The target is an excisionase family DNA binding protein from Micromonosporaceae, possibly just one domain of it.

Target sequence: METQSQDFVYTVAEAARQLKIGRTAMYELVMSGQVRSVTIGRSRRVPAKCIAEYLTQLLEQPADVPAAA

Starting nanobody, numbered sequentially along its chain: QVQLQESGGGLVQAGGSLRLSCAGSGRTSSIVYEAWFRQAPGKEREFVSSIIEVDGNTVYRDSVKGRFTIARDNAANAVYLQMNSLKPEDTAVYYCAALSFSSPGVYWGQGTQVTVSS

The two are predicted to dock like this:
């Protein structure tokens, strides 16, 4: 039985909720490439792994964390 | 602000187990991401494992998959790292870290030493 994994995939709205930021801010992160994403037909999806990669980069960088948008 | 305090480090023989804890205090409800990093002498700090607070989704460094488990206890406001089948190469100071966008910042604990003897 599998309850979750690194392979879980979010919509942009779901990803925004994971980060507790607005949908527009999440969309900007995705479209700028800061958060990697995939497109399935016309649907843009954000793999949990790609969210984790972005968050890990923020933890490793000396730069300030962006304020919530 | 958020403060983090690690505990649970120590000396253990290869093949043994340890459970690290990272207790949070302050404005911890703003935290969206918690992670464990480690740093061995003369090496750069490296990612070990992470968990997304909202849905519990986890990521592990390849070299620890199947041996380490990260978990969050919301009631205790703590994150744990269960380390099994420990190897001498796991010897390091382990740090917990947390990320918030609403109280923006990266918050680090002071570290806890893990030493695995052969």
């Amino acid at each position: 039985m599998e309850t979750q994994s690194q392979d879980f995939v979010y919509t942009v709205a779901e990803a925004a909720r994971q980060l507790k930021i607005g949908r527009t801010a999440m969309y900007e992160l995705v479209m700028s490439g800061q958060v990697r994403s995939v497109t399935i037909g016309r649907s843009r999806r954000v793999p949990a792994k790609c969210i984790a990669e972005y968050l890990t980069q923020l933890l490793e960088q000396p730069a300030d964390v962006p304020a919530a948008a | 602000q958020v403060q983090l305090q690690e505990s649970g480090g120590g000396l253990v023989q290869a093949g043994g187990s340890l459970r690290l804890s990272c207790a949070g205090s302050g404005r911890t409800s703003s935290i969206v991401y918690e992670a464990w990093f480690r740093q061995a002498p003369g090496k750069e700090r490296e990612f070990v494992s992470s968990i997304i607070e909202v849905d519990g989704n986890t990521v592990y460094r390849d070299s620890v998959k199947g041996r380490f488990t990260i978990a969050r206890d919301n009631a205790a406001n703590a994150v744990y790292l269960q380390m099994n089948s420990l190897k001498p190469e796991d010897t390091a100071v382990y740090y917990c870290a947390a990320l918030s966008f609403s109280s923006p910042g990266v918050y680090w604990g002071q570290g806890t030493q893990v030493t695995v003897s052969s």

The structures and changes in binding described here are computed predictions, not experimental observations.

Problem: Is complex formation predicted to be favoured or disfavoured by valine in place of Phe101, in the binder's CDR3?

Solution: Neither; it is about unaffected, and the starting design remains the running best. Phenylalanine lies against a hydrophobic patch formed by the target's Leu19, Ile21, Leu55, Leu58 and Val65, whereas valine meets only its Lys20. The contacts do not explain why leaving the patch costs so little.

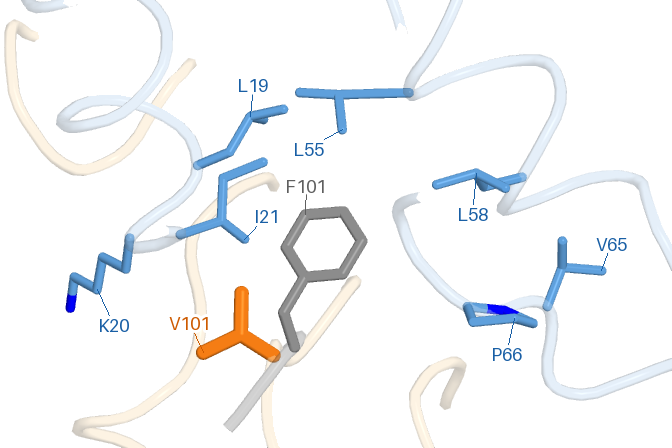
Valine (orange) in place of Phe101 (gray), with target residues in blue, including Leu19, Lys20, Ile21 and Leu55. The close-ups each come from a single predicted structure, whose polar contacts are dashed; the text goes by what most predictions agree on, which may be fewer bonds.

Problem: Would phenylalanine in place of Leu99, in CDR3, be a step backward?

Solution: Yes, predicted binding worsens. Leucine nestles against the target's Leu55, Leu58 and Val65, but this candidate cannot be placed on the target with confidence. A rigid ring may fit poorly there, though no reliable structure supports that inference.

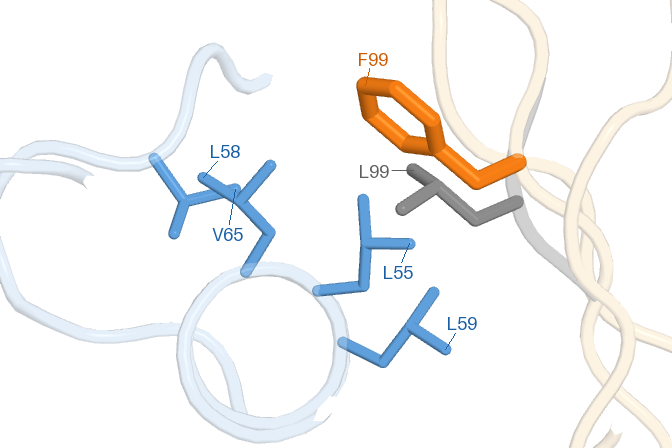
Phenylalanine in place of Leu99, with target Leu55, Leu58, Leu59 and Val65.

Problem: How does valine in place of Ile52, in CDR2, fare against the running best?

Solution: It is predicted to fare worse. Isoleucine only grazes the target's Gln18 and Ile51, yet removing a methyl group leaves the binding arrangement uncertain. Such faint contacts hardly account for the loss.

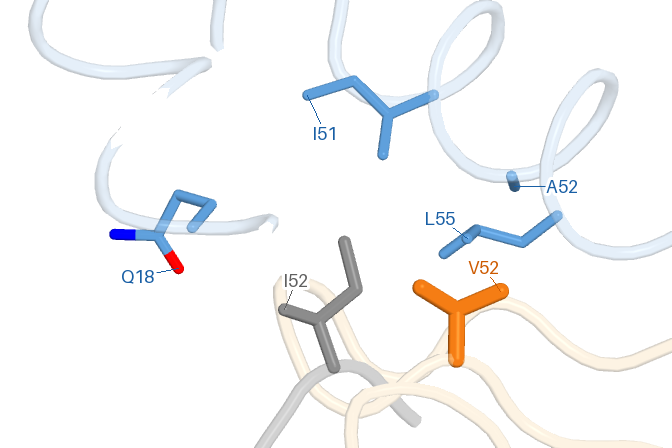
Valine in place of Ile52, with target Gln18, Ile51, Ala52 and Leu55.

Problem: Does valine in place of Asn57, in CDR2, favour or disfavour the modelled complex?

Solution: It favours it, and this candidate becomes the running best. Asparagine skims the target's N-terminal stretch, from Gln4 to Tyr10, without a steady hydrogen bond; valine settles against the target's Gln4. A nonpolar group is probably cheaper to shield from water than an unpartnered amide. Meanwhile, the binder's Phe101 gains the target's Pro66, and its Val106 trades the target's Val65 for Pro62.

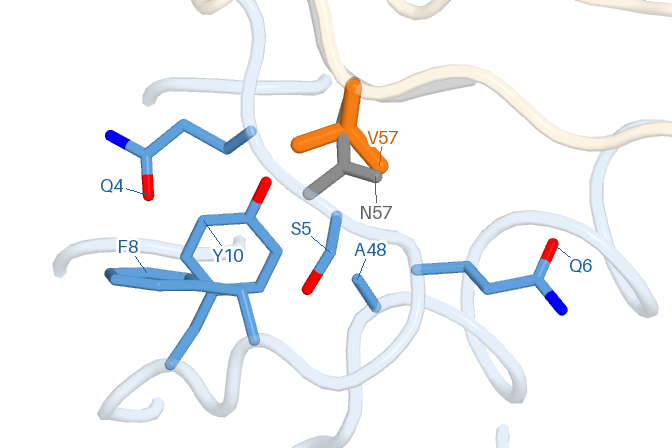
Valine in place of Asn57, with target Gln4, Gln6, Phe8 and Tyr10.

Problem: Would threonine in place of Val54, in CDR2, set the binder back?

Solution: No, it is a predicted step forward, and it is kept. Threonine preserves valine's contact with the target's Gln18 and Lys20 and adds hydrogen bonds to the side chain and backbone of Gln18. A hydroxyl on a similarly shaped residue seems to suit this polar spot. Nearby, the binder's Ile52 and Val57 reach the target's Tyr10 and Phe8, respectively, although the binder's Glu53 loses its salt bridge to target Lys20.

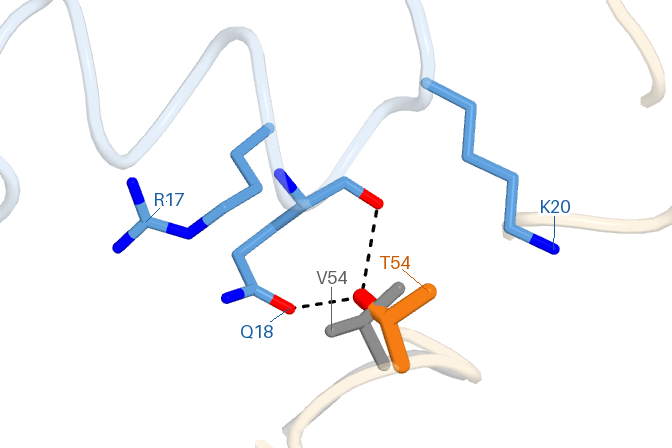
Threonine in place of Val54, with target Arg17, Gln18 and Lys20.

Problem: How does arginine in place of Pro104, in CDR3, compare with the running best?

Solution: It fares better in the prediction and is carried forward. Proline rests on the target's Ala67, while arginine lies along the target's Val65 and hydrogen-bonds to its backbone. Unlike proline, arginine can donate hydrogen bonds, which plausibly helps it hold this C-terminal tail.

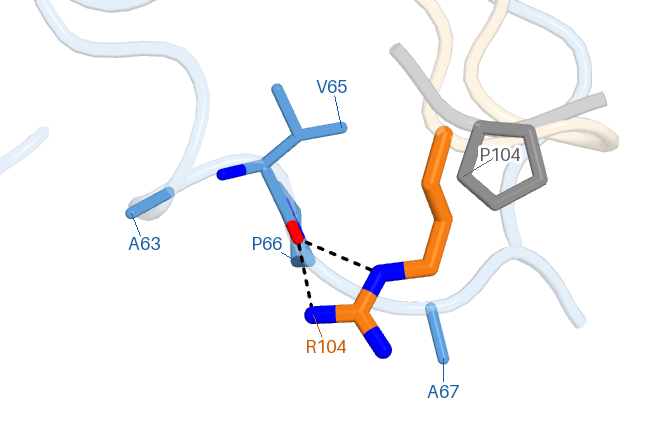
Arginine in place of Pro104, with target Ala63, Val65, Pro66 and Ala67.

Problem: Is the complex expected to be favoured or disfavoured by valine in place of Leu99, in CDR3?

Solution: Disfavoured. Leucine reaches the target's Leu55 and Val65; the shorter valine touches its Leu59 instead, and the binder's Tyr33 loses that same residue. With both a larger and a smaller replacement doing worse, the site appears to select for leucine's size and shape.

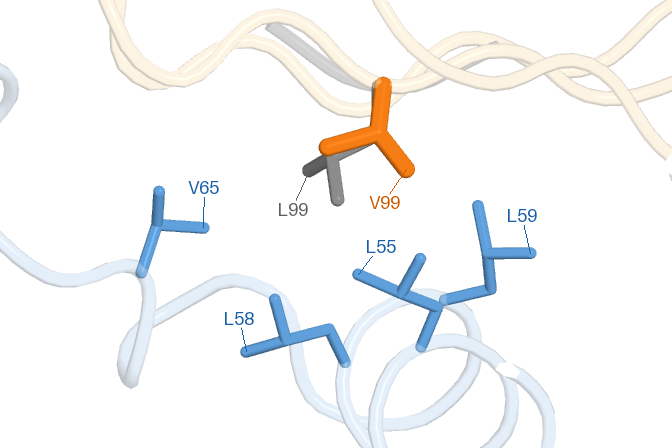
Valine in place of Leu99, with target Leu55, Leu58, Leu59 and Val65.

Problem: Would lysine in place of Val106, in CDR3, be a step backward?

Solution: No, in the model it is more like standing still, so valine stays. Valine sits against the target's Leu59 and Pro62. Lysine retains Leu59, adds the target's Leu58 and Val65, and hydrogen-bonds to the target backbone at Leu58, Gln61 and Ala63. Losses may offset these gains: the binder's Leu99 slips off target Leu55 and Val65, and its Arg104 loses the bond to the tail.

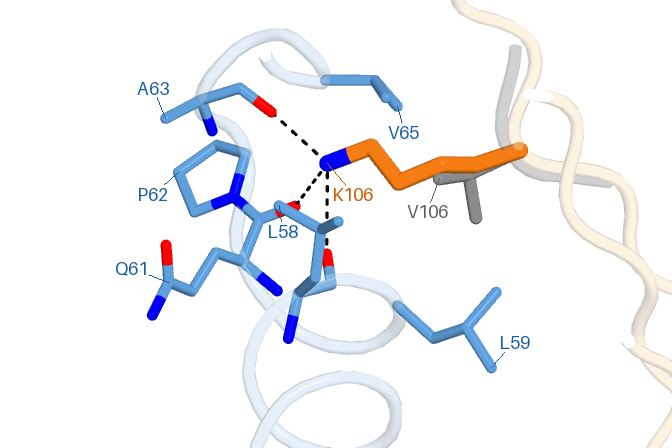
Lysine in place of Val106, with target Leu58, Leu59, Gln61 and Ala63.

Problem: How does the candidate with leucine in place of Glu53, in CDR2, fare?

Solution: It is predicted to fare better and takes over as the running best. Neither side chain makes steady contact with the target, since the glutamate's salt bridge is already gone. Elsewhere, the binder's framework Arg45 gains a salt bridge to the target's Glu60. Shedding an unpartnered charge may help, but any effect appears indirect.

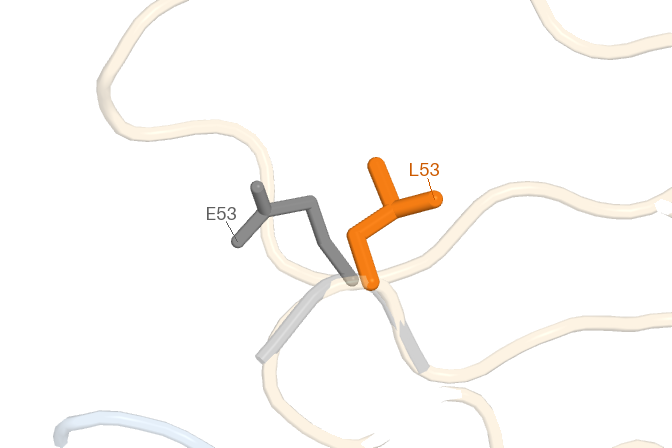
Leucine in place of Glu53, with no target residue near enough to be drawn.

Problem: With Leu53 now in the binder, does lysine in place of Val106 favour or disfavour the predicted complex?

Solution: It strongly disfavours it. Lysine again keeps the target's Leu59 and gives up Pro62, but now bonds to the target backbone only at Leu58. The binder also loses the Arg45 salt bridge and the contacts of its Thr58 and Val59 with target Gln6. Evidently, a replacement tolerated in one design can be costly in a close relative.

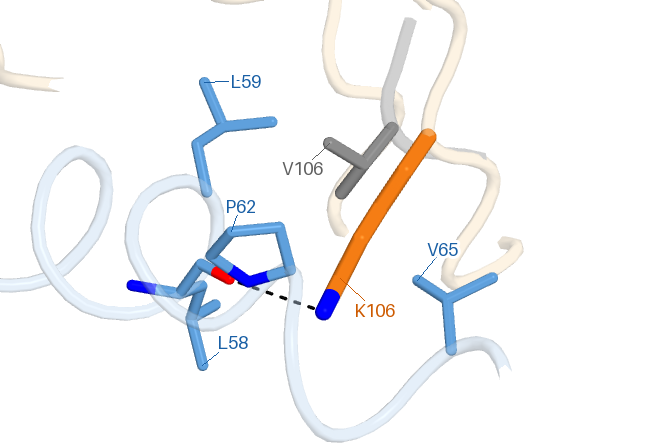
Lysine in place of Val106, with target Leu58, Leu59, Pro62 and Val65.

Problem: Would serine in place of Asp55, in CDR2, lose ground?

Solution: Yes, predicted binding worsens greatly. Aspartate hydrogen-bonds to the target's Tyr10 and leans against both Tyr10 and Gln18. Serine keeps a bond to Tyr10 and adds bonds to Gln18, but the binder's Ile52, Val57 and Val59 lose the target's Tyr10, Phe8 and Ala48, respectively. Aspartate may position the loop for packing that matters more than extra hydrogen bonds.

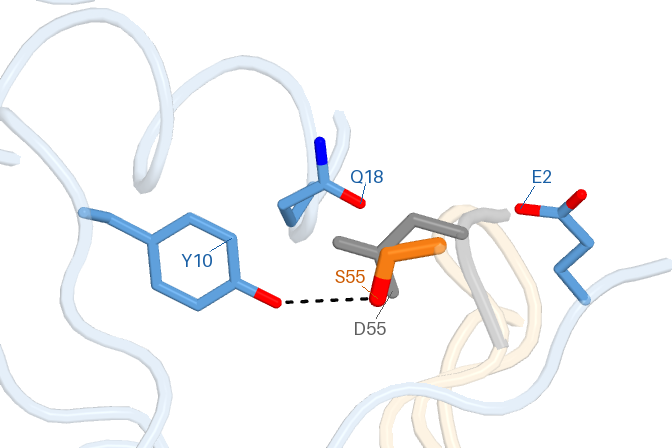
Serine in place of Asp55, with target Glu2, Tyr10 and Gln18.

Problem: How does valine in place of Ile52 fare in the present running best?

Solution: Far worse, by prediction. Isoleucine now reaches the target's Tyr10, whereas valine merely brushes its Leu55. The binder's Val57 also loses target Phe8, and the Arg45 salt bridge breaks. Since valine also does worse before the Tyr10 contact exists, isoleucine's extra bulk may support CDR2 itself as well.

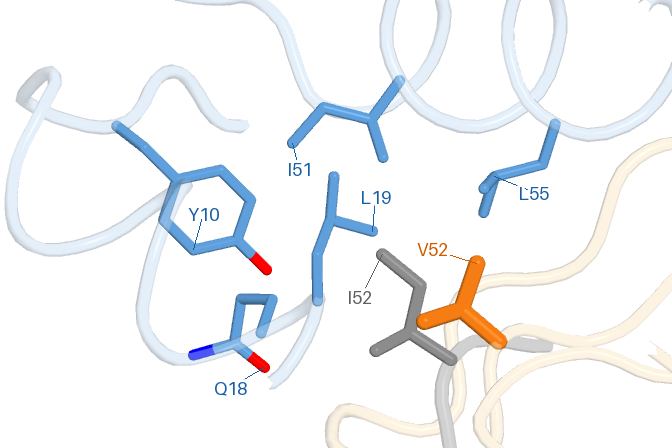
Valine in place of Ile52, with target Tyr10, Gln18 and Leu55.

Problem: Is modelled complex formation favoured or disfavoured by alanine in place of Tyr33, in CDR1?

Solution: Disfavoured. Tyrosine spans Leu55, Thr56 and Leu59 on the target's helix, while alanine retains only Leu55. The binder's Ile52 and Leu99 also lose target Tyr10 and Val65, respectively. A methyl group presumably leaves too much of this largely nonpolar face uncovered.

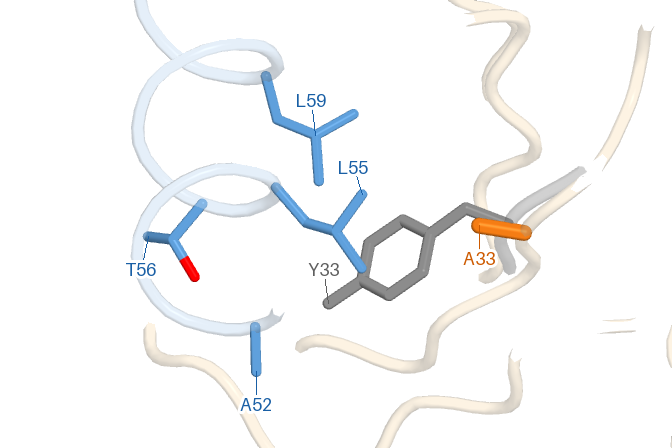
Alanine in place of Tyr33, with target Ala52, Leu55, Thr56 and Leu59.

Problem: Would valine in place of Phe101 be a step backward at this stage?

Solution: Yes, binding is now expected to worsen. Phenylalanine covers the target's hydrophobic patch and Pro66; valine keeps only target Ile21. The binder's Leu99 and Arg104 both release target Val65. The ring may matter more now because it helps seat the tail that Arg104 holds, a contact the starting design lacks.

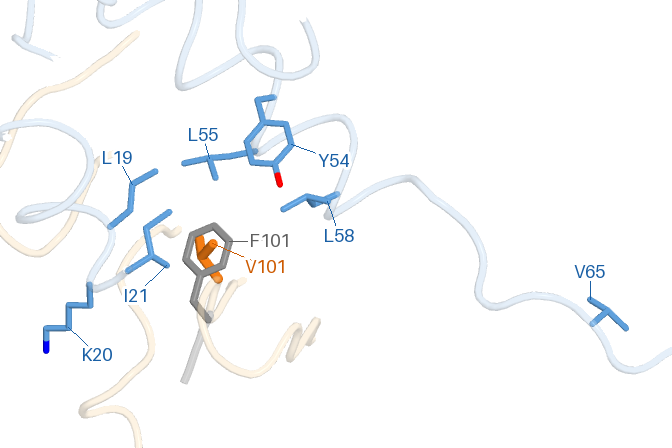
Valine in place of Phe101, with target Leu19, Ile21, Leu55, Leu58 and Val65.

Problem: How does lysine in place of Gly105, in CDR3, measure up to the running best?

Solution: It is predicted to fare far worse. Neither residue steadily touches the target, yet the binder's Leu99 and Phe101 both lose target Val65, and the Arg45 salt bridge disappears. Glycine allows backbone angles that other residues resist, so lysine may reshape the loop.

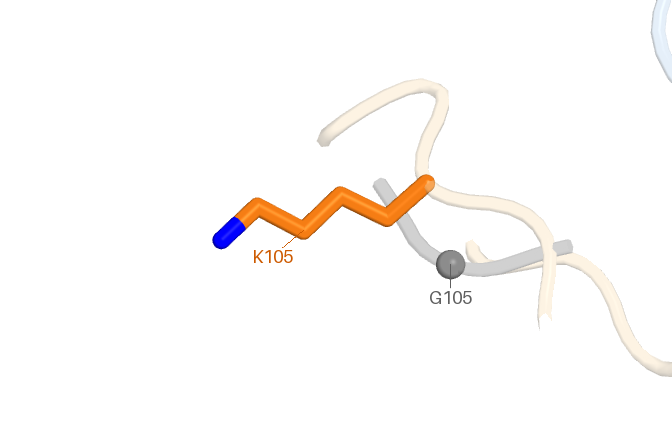
Lysine in place of Gly105, with no target residue close enough to show.

Problem: Does valine in place of Ile31, in CDR1, favour or disfavour the computed complex?

Solution: Neither, and isoleucine stays. The position has no steady target contact before or after, and the rest of the interface is unchanged, consistent with a conservative replacement away from the binding surface.

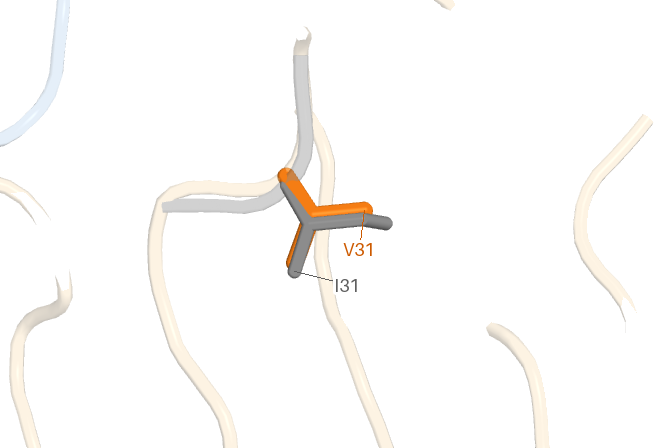
Valine in place of Ile31, with no target residue within drawing range.

Problem: Would proline in place of Ala35, at the end of CDR1, be a step backward?

Solution: Yes, and a large one in the prediction. Proline presses more firmly on the target's Leu59, which alanine scarcely reaches, but the binder's Arg45, Ile52 and Leu99 lose target Glu60, Tyr10 and Val65, respectively. Lacking a backbone amide hydrogen, proline probably disturbs the strand that supports the binding face.

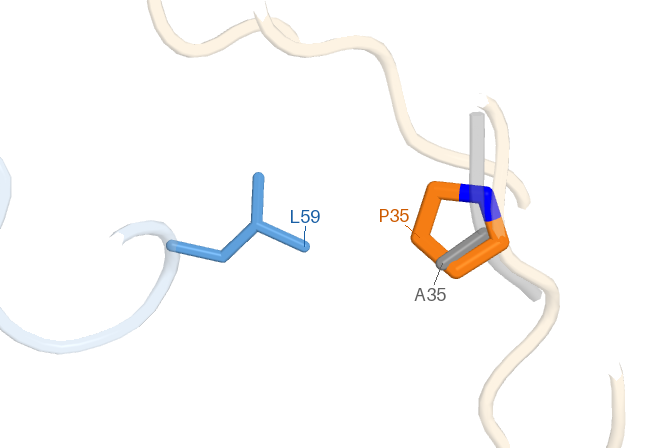
Proline in place of Ala35, with target Leu59.

Problem: How does tyrosine in place of Phe101, in CDR3, fare against the running best?

Solution: Its predicted binding is worse. Tyrosine keeps the target's Leu19, Ile21, Leu55 and Leu58 and hydrogen-bonds to its Tyr54, but gives up Val65 and Pro66. The binder's Leu99 loses target Val65 too. Accommodating the hydroxyl may shift the ring away from the tail, a contact that valine also forfeits.

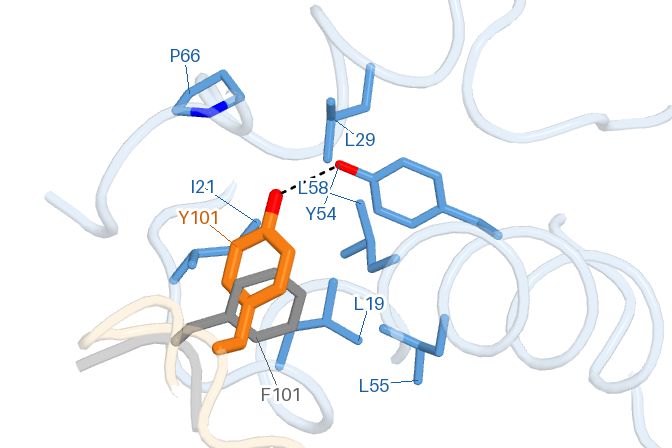
Tyrosine in place of Phe101, with target Leu19, Ile21, Tyr54, Leu55 and Leu58.

Problem: Is complex formation predicted to be favoured or disfavoured by phenylalanine in place of Ser102, in CDR3?

Solution: Neither, so serine remains. Both side chains make only glancing contact with the target's Ala68. The added ring seems to find little surface to cover.

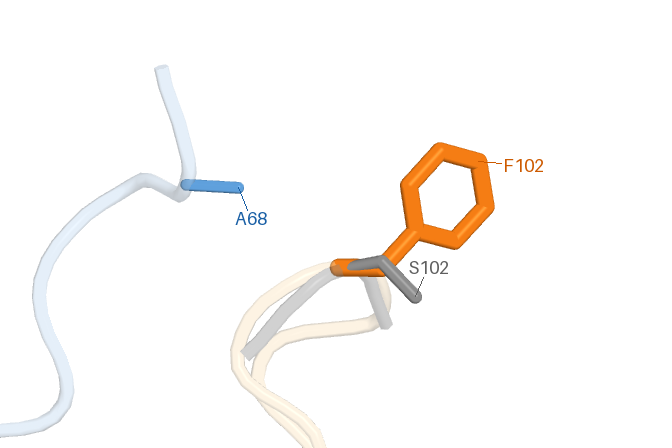
Phenylalanine in place of Ser102, with target Ala68.

The best design overall carries leucine in place of Glu53, threonine in place of Val54, valine in place of Asn57 and arginine in place of Pro104. It is predicted to bind far better than the starting nanobody, with a confidently modelled interface.

Final sequence: QVQLQESGGGLVQAGGSLRLSCAGSGRTSSIVYEAWFRQAPGKEREFVSSIILTDGVTVYRDSVKGRFTIARDNAANAVYLQMNSLKPEDTAVYYCAALSFSSRGVYWGQGTQVTVSS

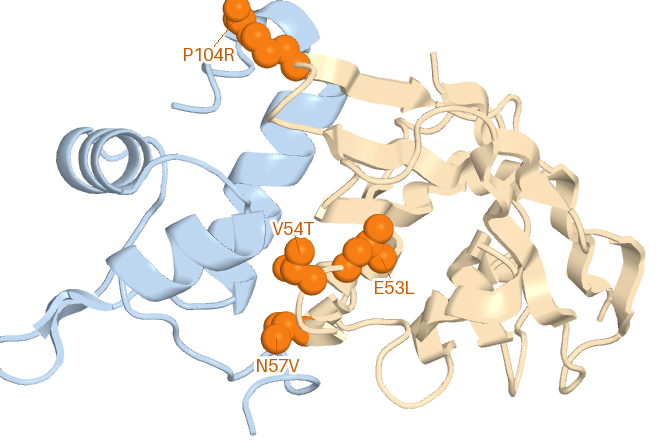
The final complex, with the target pale blue, the binder pale orange and the side chains that differ from the start as orange spheres.

For this target, the predictions favour well-fitted hydrophobic cover over its Leu19, Ile21, Leu55, Leu58, Leu59 and Val65. The binder supplies it with aromatic rings at Tyr33 and Phe101 and aliphatic side chains at Leu99 and Val106, while a hydrogen-bond donor, Arg104, holds the backbone of the target's tail. In CDR2, they favour a small hydroxyl-bearing residue, Thr54, at the target's Gln18; Asp55 and Ile52 at its Tyr10; nonpolar Val57 at its Phe8; and leucine over an unpartnered glutamate at binder position 53. The salt bridge from binder Arg45 to target Glu60 accompanies the best design, though its contribution is not tested alone.

In the binder, the predictions argue against shrinking Tyr33, Ile52 or Asp55, resizing Leu99, replacing Phe101 with valine or tyrosine, and introducing proline at 35 or lysine at 105 or 106. Above all, they give little reward for new hydrogen bonds when the surrounding packing is lost in exchange.